# Varying an Antibody Against the SMARCAL1 HARP Domain

A loop tyrosine, able both to pack through its ring and to hydrogen-bond through its hydroxyl, marks this site on the HARP domain of bovine SWI/SNF-related matrix-associated actin-dependent regulator of chromatin subfamily A-like protein 1 (SMARCAL1). Both chains of the starting antibody Fv touched it.

Target: VVGSQQGRCIRNGERFQVKIGYNEALIAVFKSLPSRSYDPATKTWNFSMTDYGPLMKAAQRLPGITLQPLE

Starting Fv: VH: QVQLVQSGAEVKKPGSSVKVSCKASGYTFTSALIHWVRQAPGQGLEWIGVISPKRGRTAYNQKFKGRATITADKSTSTAYMELSSLRSEDTAVYYCAREDWEEPYPDSEIDVWGQGTLVTVSS VL: QIQLTQSPSSLSASVGDRVTITCSASSSGYEFYWYQQKPGKAPKAWIYKASNLQSGVPSRFSGSGSGTDYTLTISSLQPEDFATYYCQQDDFGSWTFGGGTKVEIK

Predicted starting complex, target first:
Amino acid sequence: VVGSQQGRCIRNGERFQVKIGYNEALIAVFKSLPSRSYDPATKTWNFSMTDYGPLMKAAQRLPGITLQPLE
Amino acid sequence: QVQLVQSGAEVKKPGSSVKVSCKASGYTFTSALIHWVRQAPGQGLEWIGVISPKRGRTAYNQKFKGRATITADKSTSTAYMELSSLRSEDTAVYYCAREDWEEPYPDSEIDVWGQGTLVTVSS
Amino acid sequence: QIQLTQSPSSLSASVGDRVTITCSASSSGYEFYWYQQKPGKAPKAWIYKASNLQSGVPSRFSGSGSGTDYTLTISSLQPEDFATYYCQQDDFGSWTFGGGTKVEIK
């Protein structure tokens, strides 16, 4: 029942992109962040680096999700 | 009420190009994506590519990169797919399909298809 | 490029039979879909997010699966279910279709 979803973050200048399959709980986290932006063509979210810390912290609390951090 | 209406059937010679149109109505054209899919006679569905009319961003199936060009005209709410260097294997019904997505987020639905455009490539 | 292996390529079954169609992806993607297509018609959206029935789809249809392995089931086949069914994976904006399963009524 519990699946493990893997995702990753990719930095592009002052923003970073999160690439992960559909997950309702994680999307709620994304929606709560002020710099959020969604690209429907690639199904990815991006944010200002100022939201990186809060995003990673909130995502770590979600069961069944692993976001690979920025290098 | 949402409709995608495609241009009519075409007969083309090998080596030529075809441009199929897909006119959208019943929704805000820039709020959704348009995909192109083809189906050769008796065969399965094959994705060609997609356009976001809002920004003109496209993505293509690698098989068609270099031959397919997808565009959109916001003023007429029409998407286009052009396929060049036609071969007999390109004979197929070509479909456009709308992928709607709910603001603010990502419950995309592929809910409307055009009627299809038969393109026949023969000498 | 994602590969979707859909099985079987065709089947013949009697009215009332339980029918199962499977689809296996070479890797996971964003979301997963099923389509029904009747001869001469455009495909129709049938199941979205792997398991949710589109509006108007009879409850005898169900979908299941996650990650790379997905199943469409018809619990009691009806004559109007004669069609070809396609799976489709959304690989972050790129689409891949399975080869299709033609369902024929005996």

All structures and effects on binding described here came from computation, not experiment. Antibody residues carry H: (heavy) or L: (light) and are numbered sequentially along each chain, while target residues, such as that tyrosine, Tyr22, have no prefix. Each design was made from the best so far, the template, and compared with it.

## 1. H:Ser108Trp/L:Gly29Tyr/L:Phe92Tyr

H:Ser108 in CDR-H3 grazed Lys43, L:Gly29 in CDR-L1 grazed Gly21, and L:Phe92 in CDR-L3 lay against Lys19, Ile20 and Gly21. Predicted affinity decreased sharply, and the start remained the template. The antibody could not be placed reliably. Three larger side chains may have crowded the site, but none could be blamed individually.

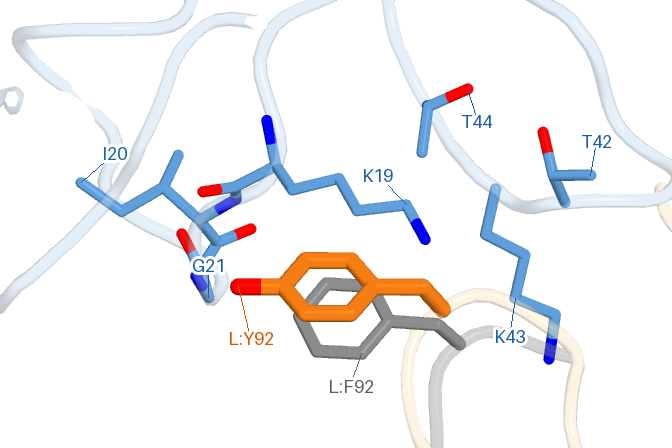
L:Phe92Tyr near Lys19, Ile20 and Gly21, with the old side chain gray, the new one orange and target residues blue. Dashes in these pictures mark polar contacts in a single prediction; the text counts only contacts that most of the models share.

## 2. H:Tyr105Gly/H:Pro106Gly/L:Phe92Val

In CDR-H3, H:Tyr105 brushed the helical residues Ile27 and Lys31, and H:Pro106 rested on Ile27, Tyr38 and Trp45. L:Phe92 covered Lys19 through Gly21. The design came out far behind in the prediction and was dropped. No dependable binding arrangement emerged, perhaps because removing three rings sacrificed too much packing and rigidity.

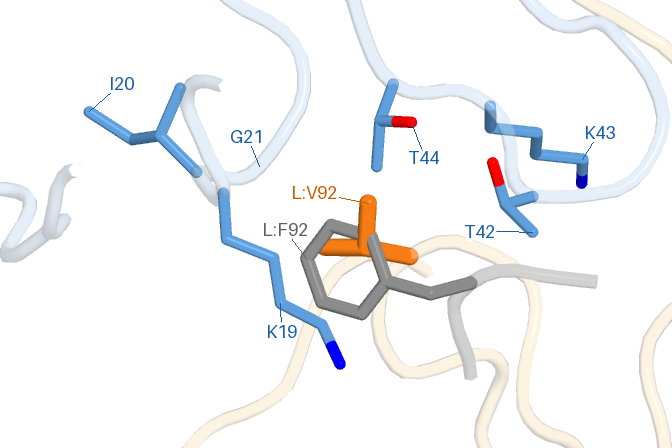
L:Phe92Val beside Lys19, Ile20, Gly21 and Lys43.

## 3. H:Pro104Asp/H:Pro106Gly

H:Pro104 lay against Lys31, and H:Pro106 against Ile27, Tyr38 and Trp45. Predicted affinity increased, and this design became the template.

H:Asp104 formed a backbone hydrogen bond with Lys31 and a salt bridge with Arg36. H:Gly106 only skimmed the target, while L:Phe92 gained contact with Lys43. An acid plausibly suited the two basic neighbours, and losing the prolines may have let the loop settle. The result also suggested that H:Pro106Gly alone did not account for design 2.

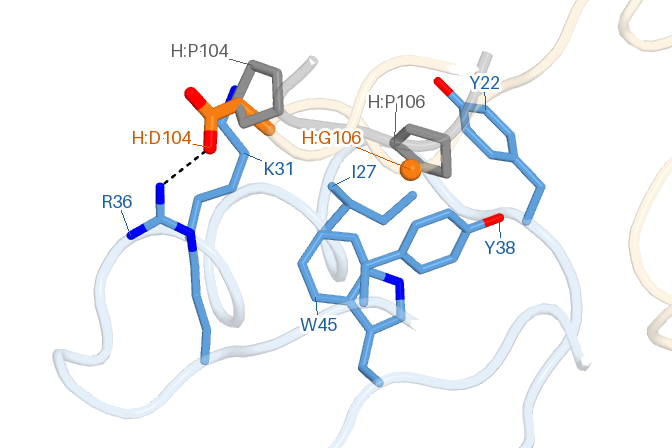
H:Pro104Asp/H:Pro106Gly with Ile27, Lys31, Arg36, Tyr38 and Trp45.

## 4. H:Trp101Phe/H:Tyr105Gly/H:Asp107Pro

Within CDR-H3, H:Trp101 contacted Tyr38 and Pro40, H:Tyr105 made only glancing contacts, and H:Asp107 leaned on Tyr22. The combination was predicted to be harmless but no better, so the template stayed.

H:Phe101 kept Pro40, and H:Pro107 kept Tyr22. H:Asp104 switched its salt bridge from Arg36 to Lys31, H:Arg55 paired with Asp39, and L:Glu31 left Tyr22. Gains and losses may have cancelled.

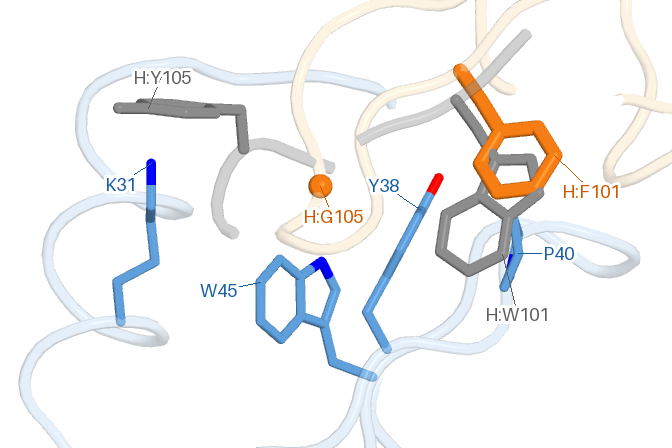
H:Trp101Phe/H:Tyr105Gly with Lys31, Tyr38, Pro40 and Trp45.

## 5. H:Leu33Val/L:Phe92His

H:Leu33 in CDR-H1 touched Pro40, while L:Phe92 spanned Lys19, Ile20, Gly21 and Lys43. The pair was predicted to be very harmful and was discarded.

H:Val33 still reached Pro40, but L:His92 traded the phenyl ring's packing for a hydrogen bond to the Lys43 backbone, and the antibody shifted. The smaller, more polar ring was the likelier cause, although it was not tested alone.

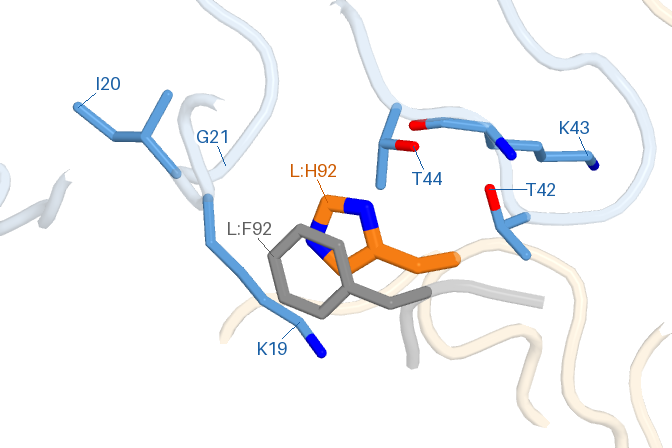
L:Phe92His among Lys19, Ile20, Gly21 and Lys43.

## 6. L:Tyr30Asn

L:Tyr30 in CDR-L1 packed against Gly21, Tyr22 and Lys43 and shared a main-chain hydrogen bond with Tyr22. Predicted affinity decreased greatly, and tyrosine was retained. The complex could no longer be modelled with confidence. Asparagine has the same backbone groups, so the missing ring probably mattered, perhaps by holding the two loops together.

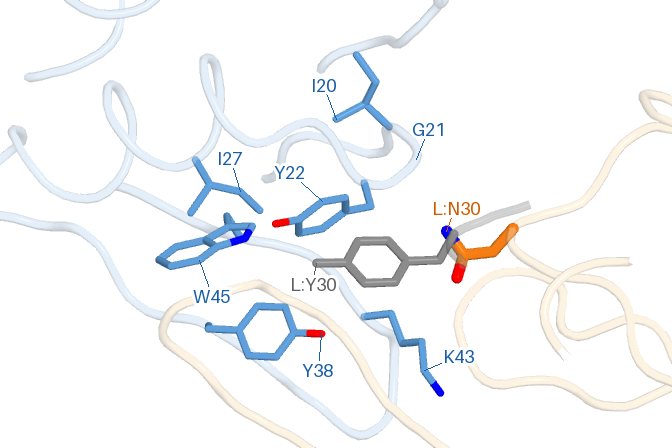
L:Tyr30Asn facing Gly21, Tyr22, Tyr38 and Lys43.

## 7. H:Trp101Phe/H:Asp107Pro/L:Asp90Asn

H:Trp101 met Tyr38 and Pro40, H:Asp107 met Tyr22, and L:Asp90 in CDR-L3 formed a salt bridge with Lys43. In the prediction this design came out far behind, leaving the template unchanged.

H:Phe101 and H:Pro107 packed as in design 4, but neutral L:Asn90 scarcely reached Lys43, and L:Phe92 lost that residue too. Because design 4 had tolerated both heavy-chain mutations, the broken charge pair was the probable cause.

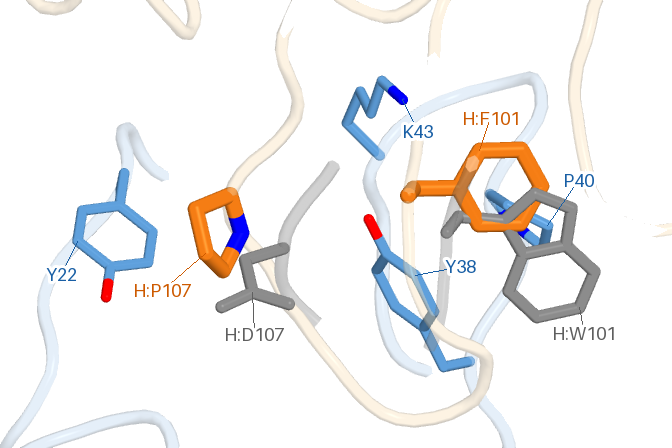
H:Trp101Phe/H:Asp107Pro with Tyr22, Tyr38, Pro40 and Lys43.

## 8. H:Glu103Ile/H:Gly106Ile/L:Lys49Met

H:Glu103 and H:Gly106 lightly touched the patch around Tyr38 and Trp45, and L:Lys49 in CDR-L2 lay on Tyr22. Predicted affinity decreased, and none of the mutations was kept.

H:Ile103 packed against Ile27, Lys31, Tyr38 and Trp45, H:Ile106 found no stable partner, and L:Met49 stayed on Tyr22. H:Asp104 lost its backbone hydrogen bond and H:Asp107 left Tyr22, suggesting a loop rearrangement that cost more than the hydrophobic contacts returned.

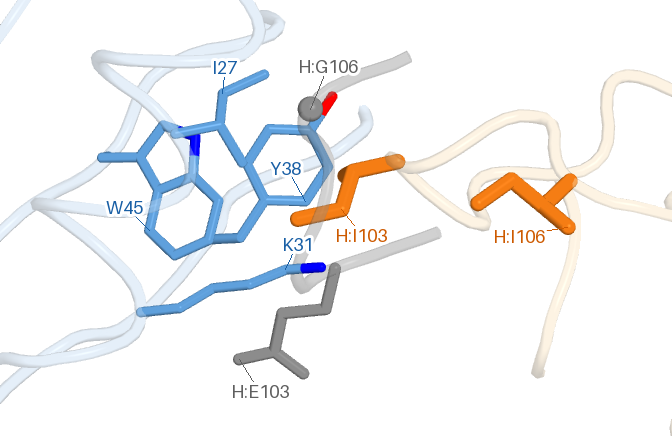
H:Glu103Ile/H:Gly106Ile near Ile27, Lys31, Tyr38 and Trp45, with the old binder laid onto the new pose.

## 9. H:Gly106Ile

H:Gly106 skimmed Tyr22, Ile27, Tyr38 and Trp45. On its own, the mutation was predicted to be harmful, and glycine stayed.

Isoleucine packed against Ile27, Tyr38 and Trp45, as proline once had, but the Arg36 salt bridge and the packing of L:Asp90 on Lys43 disappeared. Backbone freedom here may have been worth more than covering the hydrophobic patch.

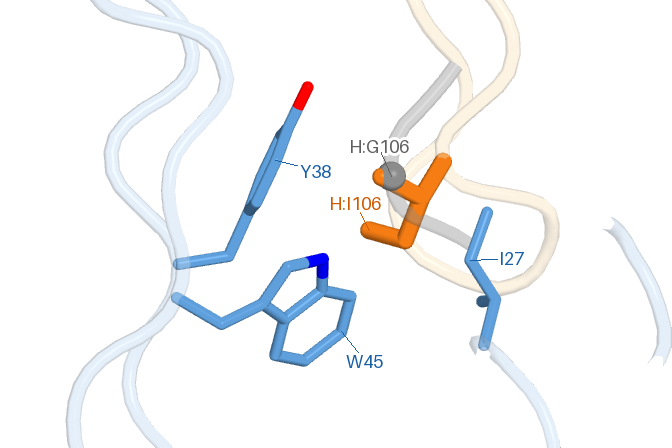
H:Gly106Ile beside Ile27, Tyr38 and Trp45.

## 10. H:Trp101Phe

The indole of H:Trp101 rested on Tyr38 and Pro40. This design came out ahead in the prediction and became the template.

H:Phe101 retained only Pro40, so the contacts did not explain the gain, though a smaller ring may have fitted more easily. The companion mutations in designs 4 and 7 had apparently masked its benefit.

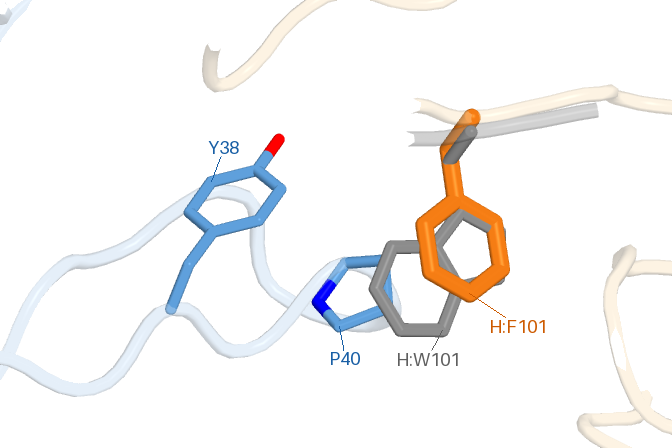
H:Trp101Phe next to Tyr38 and Pro40.

## 11. H:Phe101Tyr/H:Glu102Asp/L:Glu31Ile

H:Phe101 touched Pro40, H:Glu102 had no lasting target contact, and L:Glu31 in CDR-L1 lay against Tyr22. Predicted affinity increased, and all three mutations were carried forward.

H:Tyr101 and L:Ile31 kept the same partners, and H:Asp102 grazed Tyr38. That tyrosine also gained a backbone hydrogen bond with H:Gly106 and packing from L:Tyr30. Isoleucine may have suited the Tyr22 ring better than a charged side chain, but no mutation's contribution was isolated.

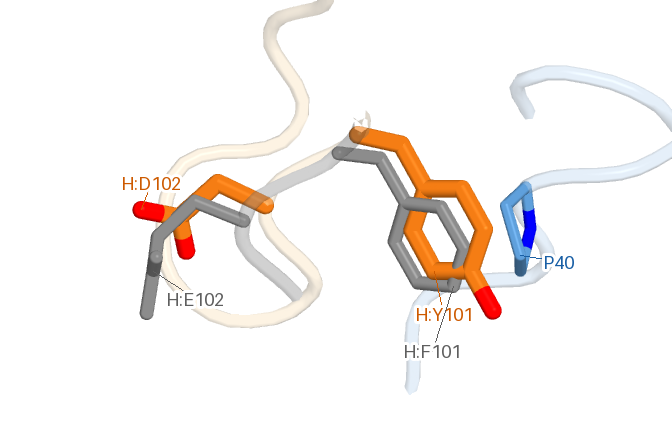
H:Phe101Tyr/H:Glu102Asp shown with Pro40.

## 12. H:Arg57Trp/L:Phe92Glu

H:Arg57 in CDR-H2 formed a salt bridge with Asp39, and L:Phe92 lay on Lys19, Ile20 and Lys43. A large decrease in predicted affinity followed, and the template stood.

H:Trp57 packed against Pro40 and Ala41, while L:Glu92 paired with Lys19 and touched Thr42 and Thr44. These contacts apparently could not replace the Asp39 bridge, the phenyl packing and the two recent Tyr38 contacts, all of which were lost.

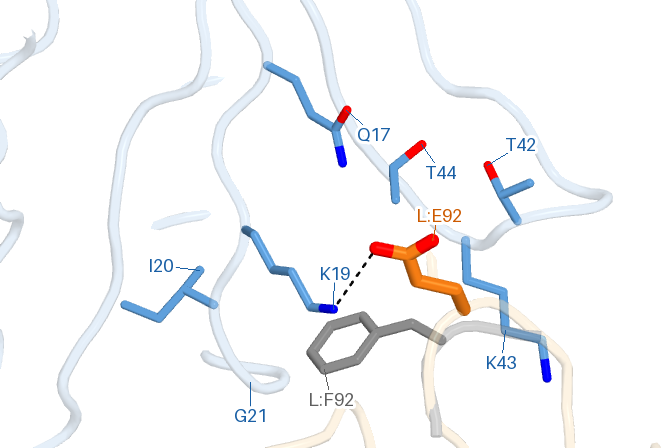
L:Phe92Glu among Lys19, Thr42, Lys43 and Thr44.

## 13. H:Asp104Gln/H:Tyr105Trp/L:Phe92Leu

H:Asp104 made a backbone hydrogen bond with Lys31, H:Tyr105 brushed the surface nearby, and L:Phe92 contacted Lys19, Ile20 and Lys43. Together the mutations were predicted to be very harmful and were set aside.

H:Gln104 preserved the bond and H:Trp105 packed against Lys31, but L:Leu92 held only Lys43. L:Tyr30 lost Gly21 and its main-chain bond to Tyr22. Hydrophobicity without a flat ring may have been insufficient at L:92.

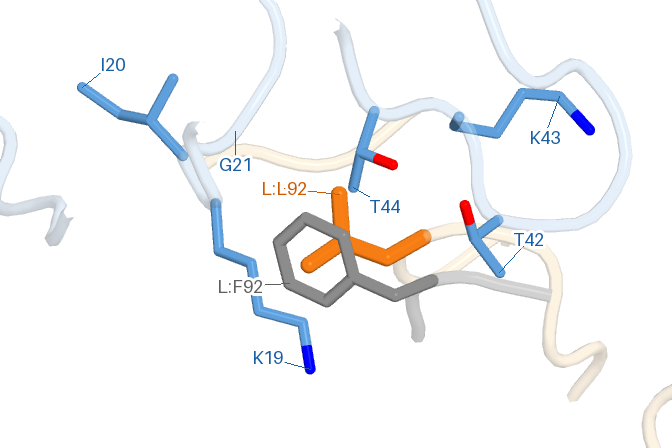
L:Phe92Leu near Lys19, Ile20, Gly21 and Lys43.

## 14. L:Lys49Tyr

L:Lys49 was one of several residues surrounding Tyr22. The design came out far behind in the prediction, and lysine was kept.

L:Tyr49 still touched Tyr22, but H:Asp107 and L:Ile31 no longer did, and L:Tyr30 lost Tyr38. The rigid ring probably displaced neighbours that a flexible lysine had accommodated.

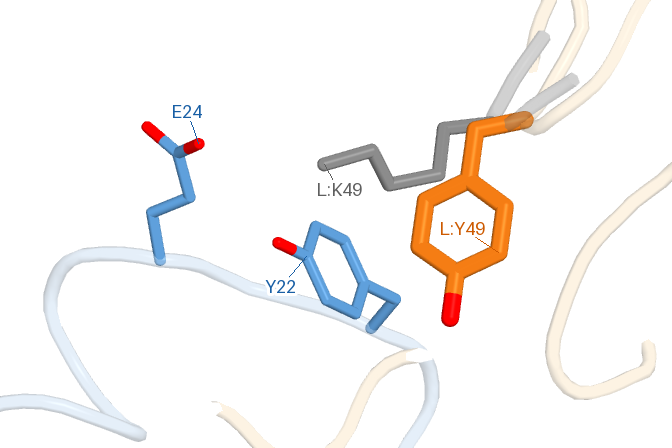
L:Lys49Tyr beside Tyr22 and Glu24.

## The final design and the target's preferences

Design 11 was the best overall, far ahead of the start in the prediction and with a confidently modelled interface. It carried H:Trp101Tyr/H:Glu102Asp/H:Pro104Asp/H:Pro106Gly/L:Glu31Ile.

Final Fv: VH: QVQLVQSGAEVKKPGSSVKVSCKASGYTFTSALIHWVRQAPGQGLEWIGVISPKRGRTAYNQKFKGRATITADKSTSTAYMELSSLRSEDTAVYYCAREDYDEDYGDSEIDVWGQGTLVTVSS VL: QIQLTQSPSSLSASVGDRVTITCSASSSGYIFYWYQQKPGKAPKAWIYKASNLQSGVPSRFSGSGSGTDYTLTISSLQPEDFATYYCQQDDFGSWTFGGGTKVEIK

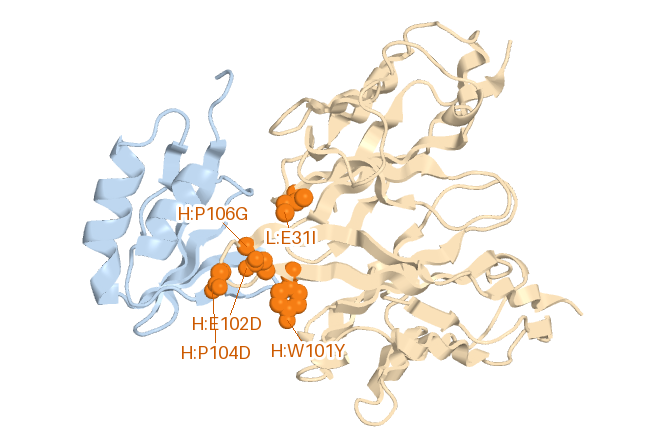
The final complex, with the target pale blue, the binder pale orange and side chains that differ from the start as orange spheres.

The predictions favored a binder that enclosed Tyr22 with aromatic L:Tyr30, flexible L:Lys49, L:Ile31 and H:Asp107. They also favored matched charges, with H:Glu99 and L:Asp90 at Lys43 and H:Arg57 at Asp39. Phenylalanine appeared to suit L:92, against Lys19, Ile20 and Lys43: every design replacing it fell far behind, although each carried other mutations. In CDR-H3, the preferred combination was a single aromatic ring at H:101 against Pro40, aspartate at H:104 near Lys31, and glycine at H:106 beside Tyr38.

The predictions argued against removing the ring at L:30, adding one at L:49, placing bulk at H:106 and, less certainly, neutralizing L:Asp90. Extra hydrophobic packing on Ile27, Tyr38 and Trp45 brought no predicted gain in the designs that added it.